# Substitutions in an antibody Fv against a DUF4936 protein

The target is a DUF4936 domain-containing protein from unclassified Burkholderiales.

Target sequence: MFIYFRLTGSRATEALQRLGAMQADLRARHPGLTARLLARTDSQDSTEPTWMEVYEHAHGLSEAFLADLRAAVQALPAGLIGPRHTESFAEFRLPTGHAT

Starting Fv, numbered sequentially along each chain: VH: DVKLQESGGGLVQPGGSLKLSCAASGFTVSDDLMSWVRQTPEKRLEWVAYILPDTDITYYPDTVKGRFTISRDNAKNTLYLQMNSLKEDTAMYYCARDNPWSPTILGMDVWGAGTTVTVSS VL: DIQMTQSPSSLSASLGGKVTITCKASQDINKNLAWYQHKPGKGPRLLIHYASSLVPGIPSRFSGSGSGRDYSFSISNLEPEDIATYYCLQSYTLYTFGGGTKLEIK

All structures and effects on binding described here are computed by a model rather than measured.

## Variant 1: heavy L33H

Heavy Leu33 rests against target Thr13. What happens when histidine takes its place?

Prediction: The substitution is predicted to impair binding, so the starting design remains the incumbent, the best design so far. No reliable binding pose emerges. A polar ring may suit the threonine's methyl group less well than leucine does.

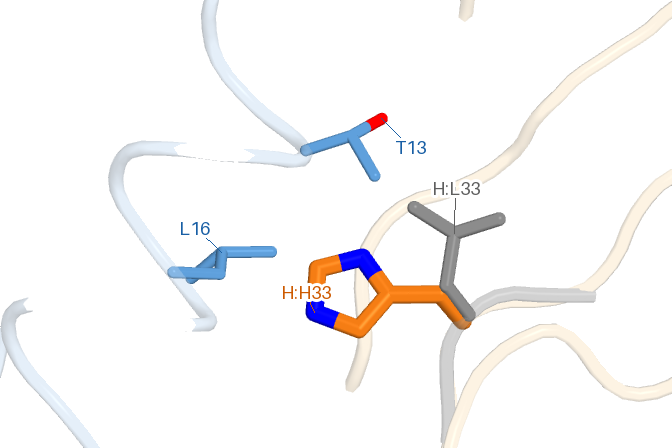
Heavy L33H overlaid on the incumbent's pose near target Thr13 and Leu16, with the old side chain gray, the new one orange and target residues blue. Each close-up shows one of several predicted models, with close polar atoms joined by dashes; the text goes by what most predictions agree on, which may be fewer bonds.

## Variant 2: heavy L106Y, light N30Y+Y92W

Heavy Leu106 lies against target Gln17, light Asn30 grazes target Pro77, and light Tyr92 meets target Arg11 through packing and a backbone hydrogen bond. How do three larger, aromatic side chains fare?

Prediction: Together they are predicted to be damaging. The Fv's placement becomes uncertain, and no single substitution can be blamed.

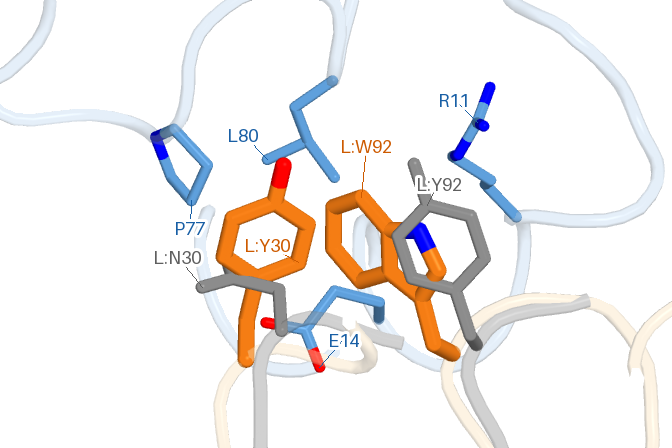
Light N30Y+Y92W with target Arg11, Glu14, Pro77 and Leu80.

## Variant 3: light N30E

Light Asn30 only brushes target Pro77. What does a negative charge do here?

Prediction: Glutamate is predicted to impair binding. Its contacts cannot be assigned, though repulsion from nearby target Glu14 is a plausible cause.

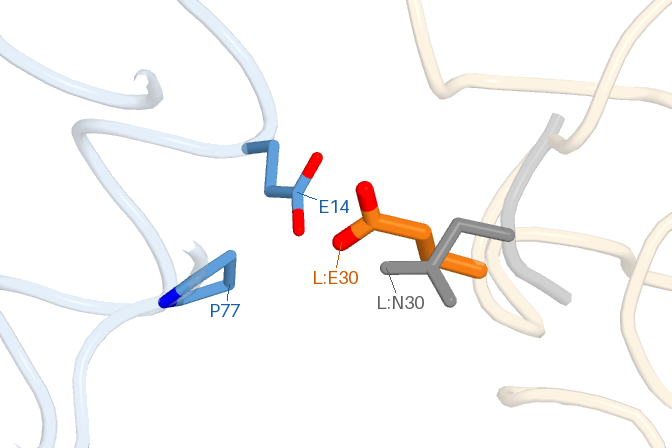
Light N30E beside target Glu14 and Pro77.

## Variant 4: light Y92W

Light Tyr92 lies against target Arg11 and hydrogen-bonds to it through its own backbone. What does tryptophan do alone?

Prediction: It is predicted to be damaging, and the pose is unsettled. Both rings can pack against arginine, so tyrosine's smaller size or its hydroxyl may matter.

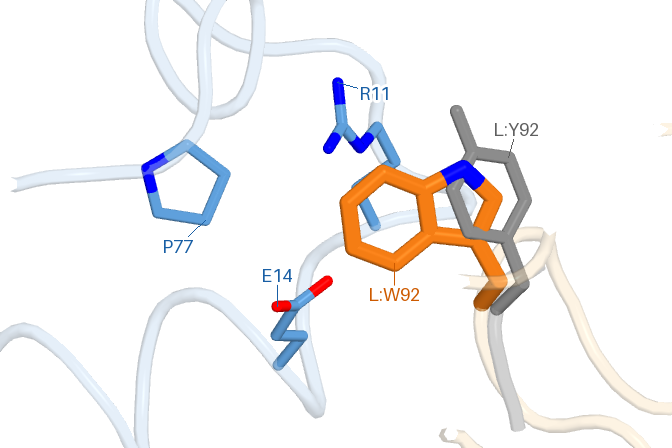
Light Y92W near target Arg11, Glu14 and Pro77.

## Variant 5: heavy L33I+Y50G, light T93Y+Y95S

Heavy Leu33 and light Tyr95 pack against target Thr13, to which heavy Tyr50 hydrogen-bonds. Light Thr93 hydrogen-bonds to target Ser10. What follows from replacing all four?

Prediction: The set is predicted to impair binding and yields no dependable pose. Removing two tyrosine rings may leave a hollow around target Thr13.

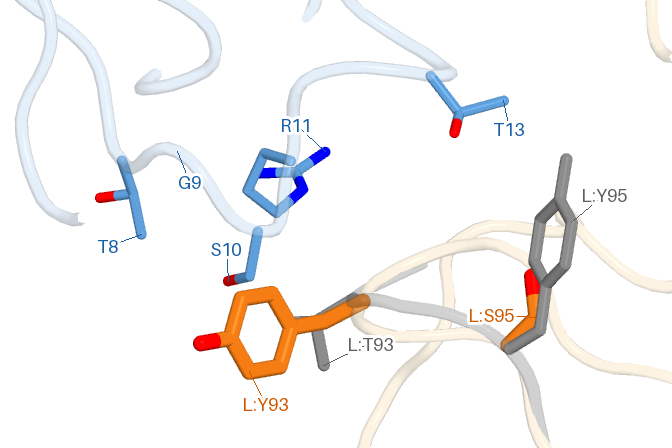
Light T93Y+Y95S overlaid on the incumbent's pose near target Ser10, Arg11 and Thr13.

## Variant 6: heavy L33K+Y50N+D98S+L106V

Target Thr13 receives packing from heavy Leu33, a hydrogen bond from heavy Tyr50 and a glancing contact from heavy Asp98. Heavy Leu106 meets target Gln17. How does this more positively charged set compare?

Prediction: It is predicted to be damaging. The new contacts are uncertain, but burying lysine beside target Thr13 could be one cost.

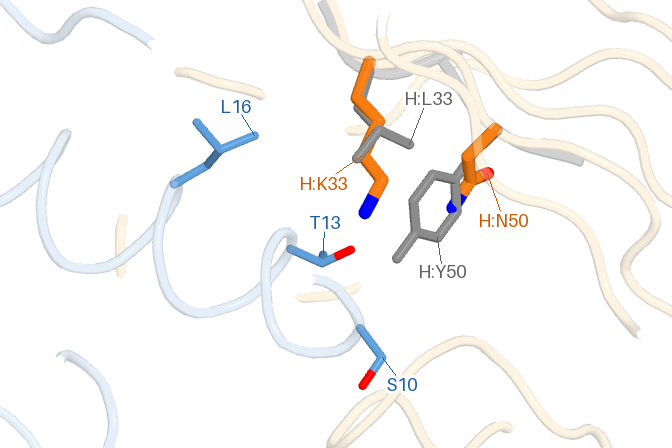
Heavy L33K+Y50N overlaid on the incumbent's pose near target Ser10, Thr13 and Leu16.

## Variant 7: heavy Y59L+L106N, light Y95E

Heavy Tyr59 covers target Gly9 and hydrogen-bonds to its backbone. Heavy Leu106 contacts target Gln17, and light Tyr95 contacts target Thr13. What is the effect of exchanging them?

Prediction: The exchange is predicted to impair binding, with no trustworthy pose. Leucine cannot reproduce the hydroxyl bond of heavy Tyr59, which may contribute.

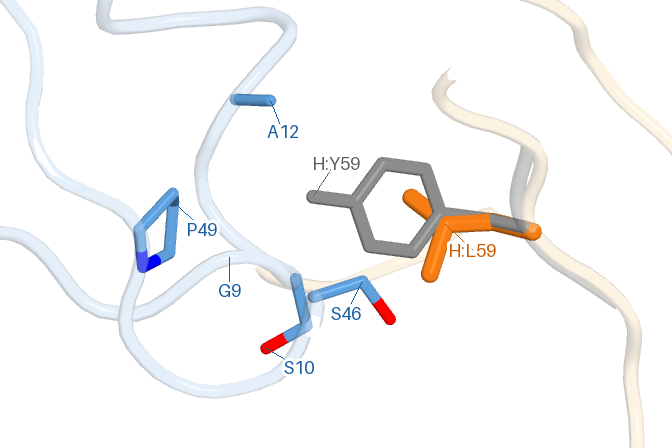
Heavy Y59L overlaid on the incumbent's pose near target Gly9, Ala12 and Ser46.

## Variant 8: light L94F

Light Leu94 packs against target Ser10, and their backbones share a hydrogen bond. What does phenylalanine change?

Prediction: It is predicted to improve binding, and this variant becomes the incumbent. Light Phe94 keeps both interactions, while packing is lost between heavy Pro100 and target Gln17 and between light Tyr95 and target Thr13. These contacts do not explain the gain, though the broad ring may cover the target loop more fully.

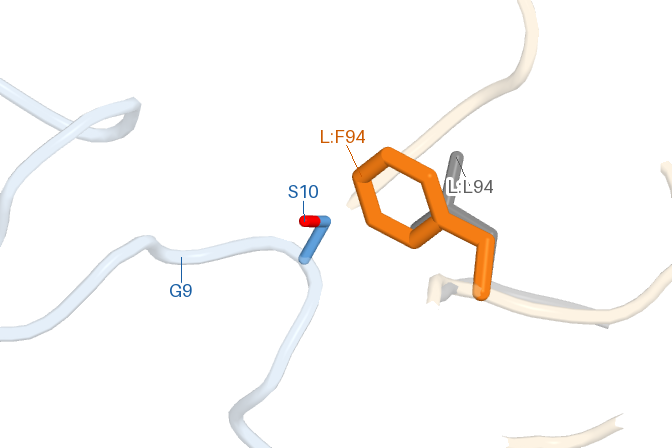
Light L94F beside target Gly9 and Ser10.

## Variant 9: heavy L33N+W101S, light Y92E+F94L

Heavy Leu33 touches target Thr13, and heavy Trp101 covers target Leu16 and Gly20. Light Tyr92 and Phe94 engage target Arg11 and Ser10, respectively. How do these mostly polar replacements fare?

Prediction: They are predicted to be severely damaging, and the Fv cannot be placed reliably. Losing three aromatic side chains probably removes much of the packing surface.

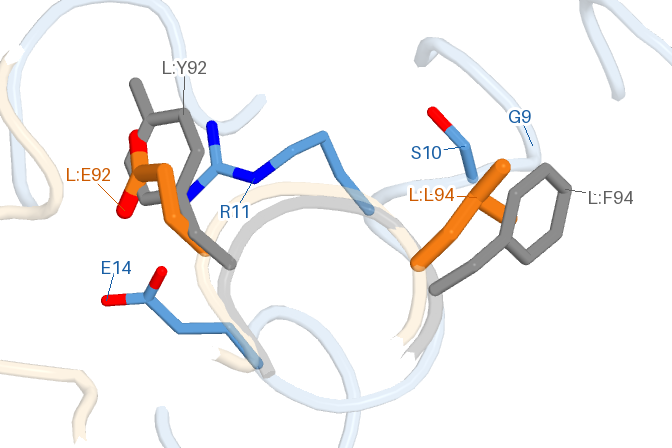
Light Y92E+F94L overlaid on the incumbent's pose near target Gly9, Ser10, Arg11 and Glu14.

## Variant 10: light T93D

In the incumbent, light Thr93 touches target Ser10 without hydrogen-bonding to it. What does aspartate do here?

Prediction: Aspartate is predicted to be strongly advantageous and is carried forward. Light Asp93 hydrogen-bonds to target Ser10. Heavy Pro100 regains target Gln17, while heavy Leu33 loosens from target Thr13. A carboxylate is a good hydrogen-bond acceptor, and nearby target Arg11 may also favor its charge.

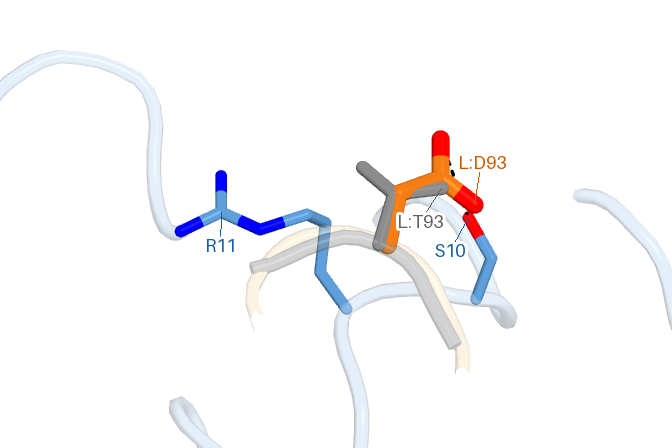
Light T93D with target Ser10 and Arg11.

## Variant 11: heavy Y50F+P100I+L106N, light F94N

Heavy Tyr50 now only skims target Gly9, Ser10, Ala12 and Thr13. Heavy Pro100 contacts target Leu16 and Gln17, heavy Leu106 also meets that glutamine, and light Phe94 holds target Ser10. What comes of changing all four?

Prediction: The combination is predicted to impair binding greatly. Heavy Phe50 grazes only target Thr13, and heavy Ile100 keeps only target Leu16. Heavy Asn106 adds a hydrogen bond to target Gln17, and light Asn94 retains both interactions with target Ser10. Heavy Tyr59 gives up its hydrogen bond and packing at target Ser46 for contact with target Ala12. The new bond apparently cannot offset the losses.

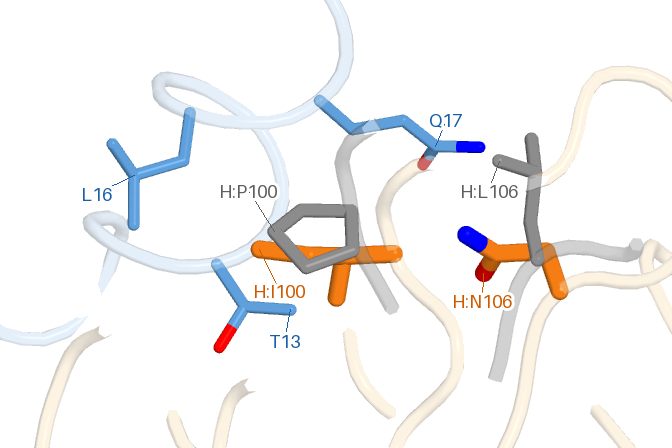
Heavy P100I+L106N with target Thr13, Leu16 and Gln17.

## Variant 12: heavy L33A, light Y50H+Y95D

Light Tyr50 hydrogen-bonds to target Arg18. Heavy Leu33 and light Tyr95 make marginal contact with target Thr13, the leucine also with target Leu16. How do smaller side chains compare?

Prediction: They are predicted to be highly damaging, leaving the pose in doubt. Histidine may fall short of target Arg18, and the other two substitutions may open space around target Thr13.

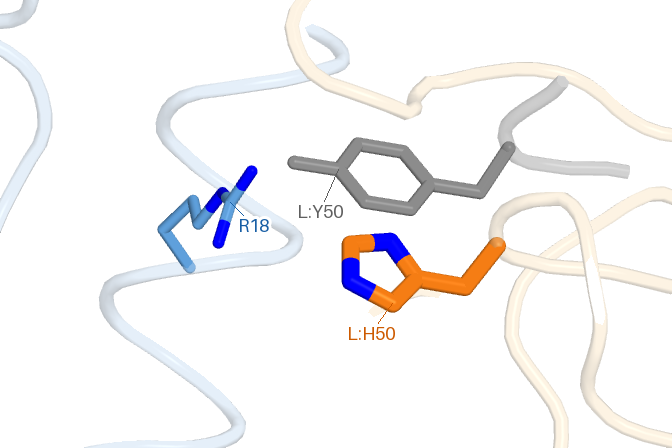
Light Y50H beside target Arg18.

## Variant 13: heavy P53I+W101N, light N30T+S91N

Heavy Pro53 and Trp101 pack against target Leu16, with the tryptophan extending over target Gly20. Light Asn30 brushes target Glu14 and Pro77, and light Ser91 brushes target Thr13. What does this set do?

Prediction: It is predicted to impair binding sharply, and no clear pose results. Glycine leaves a flat patch on a helix that a large ring can cover, so losing tryptophan is a plausible cause, though it is not isolated.

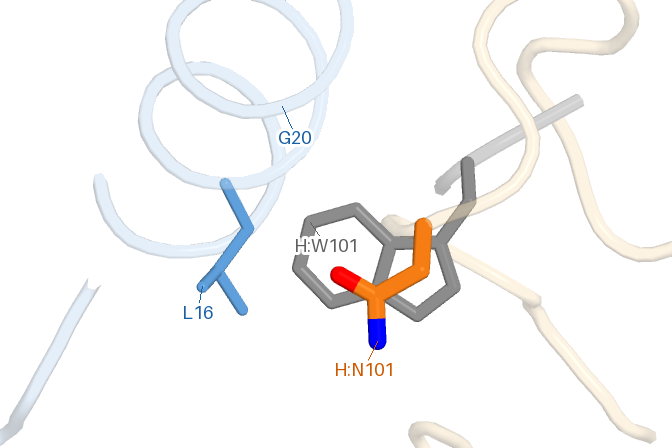
Heavy W101N with target Leu16 and Gly20.

## Variant 14: heavy P100A, light Y92L+D93L+Y95F

Heavy Pro100 contacts target Leu16 and Gln17. Light Tyr92 hydrogen-bonds to target Arg11 through both backbone and side chain, light Asp93 bonds to target Ser10, and light Tyr95 skims target Thr13. What happens with nonpolar replacements?

Prediction: The variant is predicted to be very damaging. Its contacts are unresolved, but the leucine side chains cannot hydrogen-bond to target Ser10 or Arg11, which likely contributes.

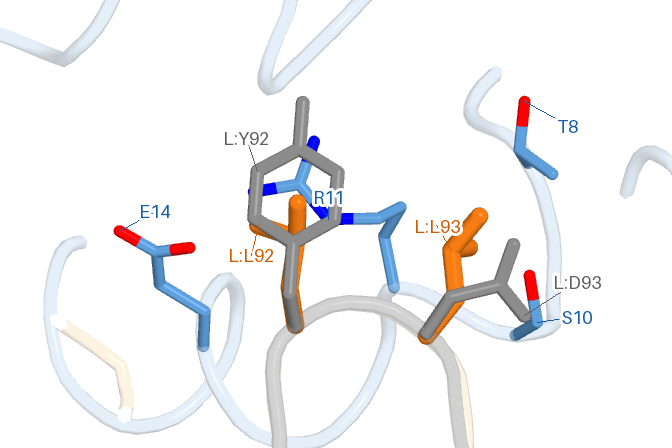
Light Y92L+D93L overlaid on the incumbent's pose near target Ser10, Arg11 and Glu14.

## Variant 15: heavy D32N+L52I+D56P+L106Y

Heavy Asp32 and Asp56 have no consistent target partner. Heavy Leu52 rests on target Ala12, and heavy Leu106 on target Gln17. What is the effect of replacing them together?

Prediction: The set is predicted to improve binding, and all four substitutions enter the incumbent. Heavy Pro56 reaches target Thr41, and heavy Tyr106 packs against target Gln17, which heavy Pro100 releases. Heavy Ile52 only grazes target Ala12 and Leu16, and heavy Asn32 still has no partner. The new packing or the removal of two negative charges could be responsible.

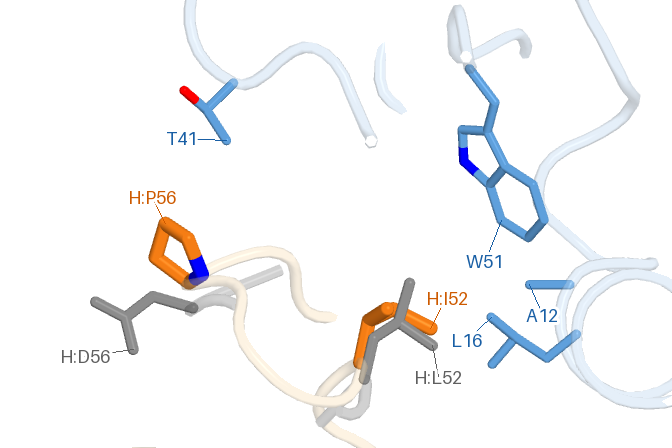
Heavy L52I+D56P with target Ala12, Leu16, Thr41 and Trp51.

## Variant 16: light F94L

Light Phe94 lies against target Ser10, their backbones hydrogen-bonded. What happens if the original leucine returns?

Prediction: The reversion is predicted to be severely damaging, and the pose becomes unreliable. Leucine can make the same backbone bond, so the ring itself appears important, in agreement with variant 8.

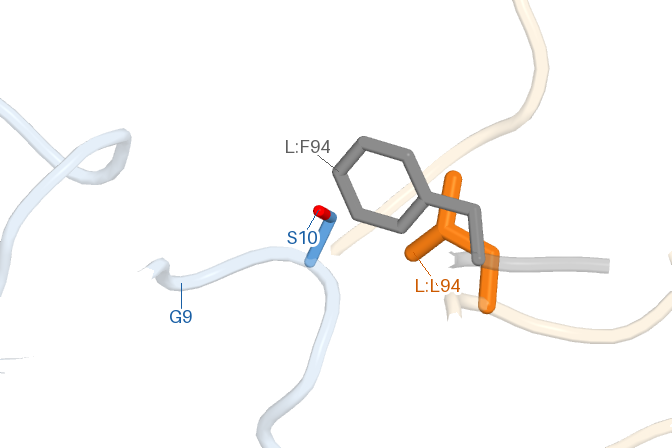
Light F94L beside target Gly9 and Ser10.

## Variant 17: heavy T104L+I105S, light S53T

Heavy Thr104 and Ile105 in CDR-H3 and light Ser53 in CDR-L2 make no lasting contact with the target. What does changing them do?

Prediction: The trio is predicted to be advantageous and is carried forward. None of the new residues engages the target, but heavy Tyr106 gains a hydrogen bond to the backbone of target Gln17. The benefit may be indirect, through the shape of CDR-H3.

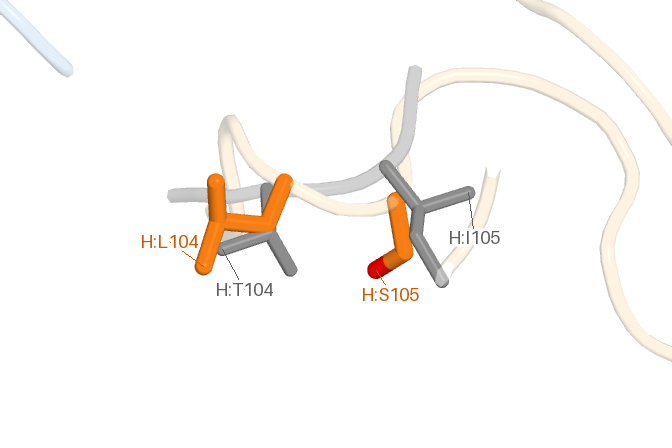
Heavy T104L+I105S, with no target residue near enough to be drawn.

## Variant 18: light Y92W

Light Tyr92 packs against target Arg11 and hydrogen-bonds to it through backbone and side chain. How does tryptophan fare in the present incumbent?

Prediction: It is predicted to impair binding, so tyrosine stays. Light Trp92 keeps the packing and backbone bond but loses the side-chain bond, and heavy Leu33 loses its packing against target Thr13. Together with variant 4, this suggests a role for the tyrosine hydroxyl.

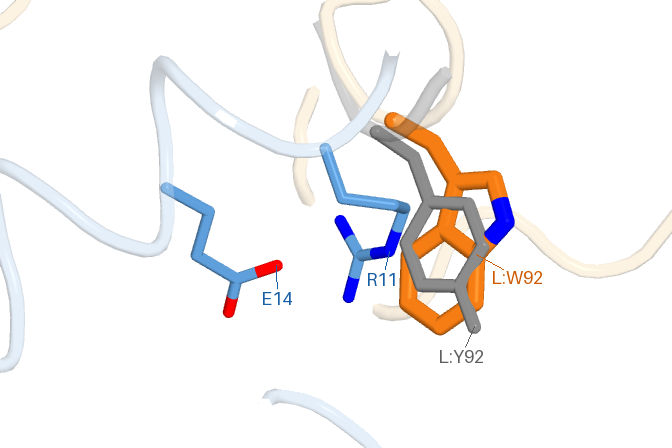
Light Y92W near target Arg11 and Glu14.

## The final design

Variant 17 is the best overall and is predicted to bind far better than the starting Fv, with a confidently modelled interface. It carries heavy D32N+L52I+D56P+T104L+I105S+L106Y and light S53T+T93D+L94F.

Final sequence: VH: DVKLQESGGGLVQPGGSLKLSCAASGFTVSDNLMSWVRQTPEKRLEWVAYIIPDTPITYYPDTVKGRFTISRDNAKNTLYLQMNSLKEDTAMYYCARDNPWSPLSYGMDVWGAGTTVTVSS VL: DIQMTQSPSSLSASLGGKVTITCKASQDINKNLAWYQHKPGKGPRLLIHYASTLVPGIPSRFSGSGSGRDYSFSISNLEPEDIATYYCLQSYDFYTFGGGTKLEIK

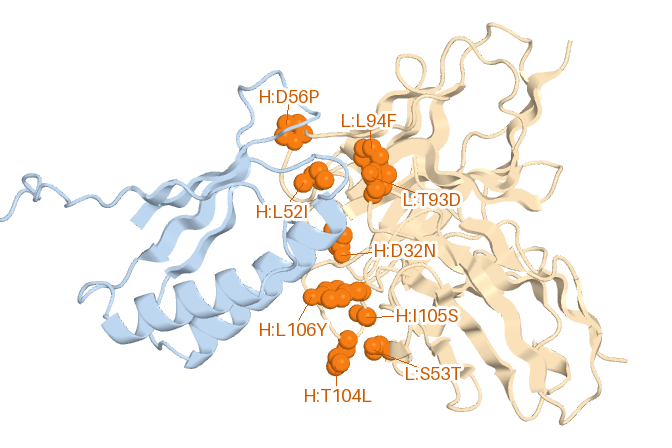
The whole final complex, with the target pale blue, the binder pale orange and side chains that differ from the start as orange spheres.

## What this target wants from a binder

The clearest predicted preferences lie where light CDR-L3 meets the target loop at Ser10 and Arg11. Single substitutions support light Tyr92 for packing and hydrogen bonding with the arginine, light Asp93 as an acceptor for the serine, and light Phe94 as a ring against that same serine.

Along the target helix, the predictions favor nonpolar and aromatic cover: heavy Leu33 on target Thr13, heavy Pro53, Pro100 and Trp101 around target Leu16, that tryptophan over target Gly20, and heavy Tyr106 on target Gln17. Light Asn32 and Tyr50 supply hydrogen bonds to target Glu14 and Arg18. On the target's loops, heavy Pro56 meets Thr41 and heavy Tyr59 meets Gly9 and Ser46. Apart from heavy Leu33, these assignments rest on modelled contacts or grouped substitutions and are less certain.

The predictions disfavor histidine at heavy 33, glutamate at light 30, tryptophan at light 92 and leucine at light 94. They also disfavor combinations that trade interface aromatics for small or polar side chains.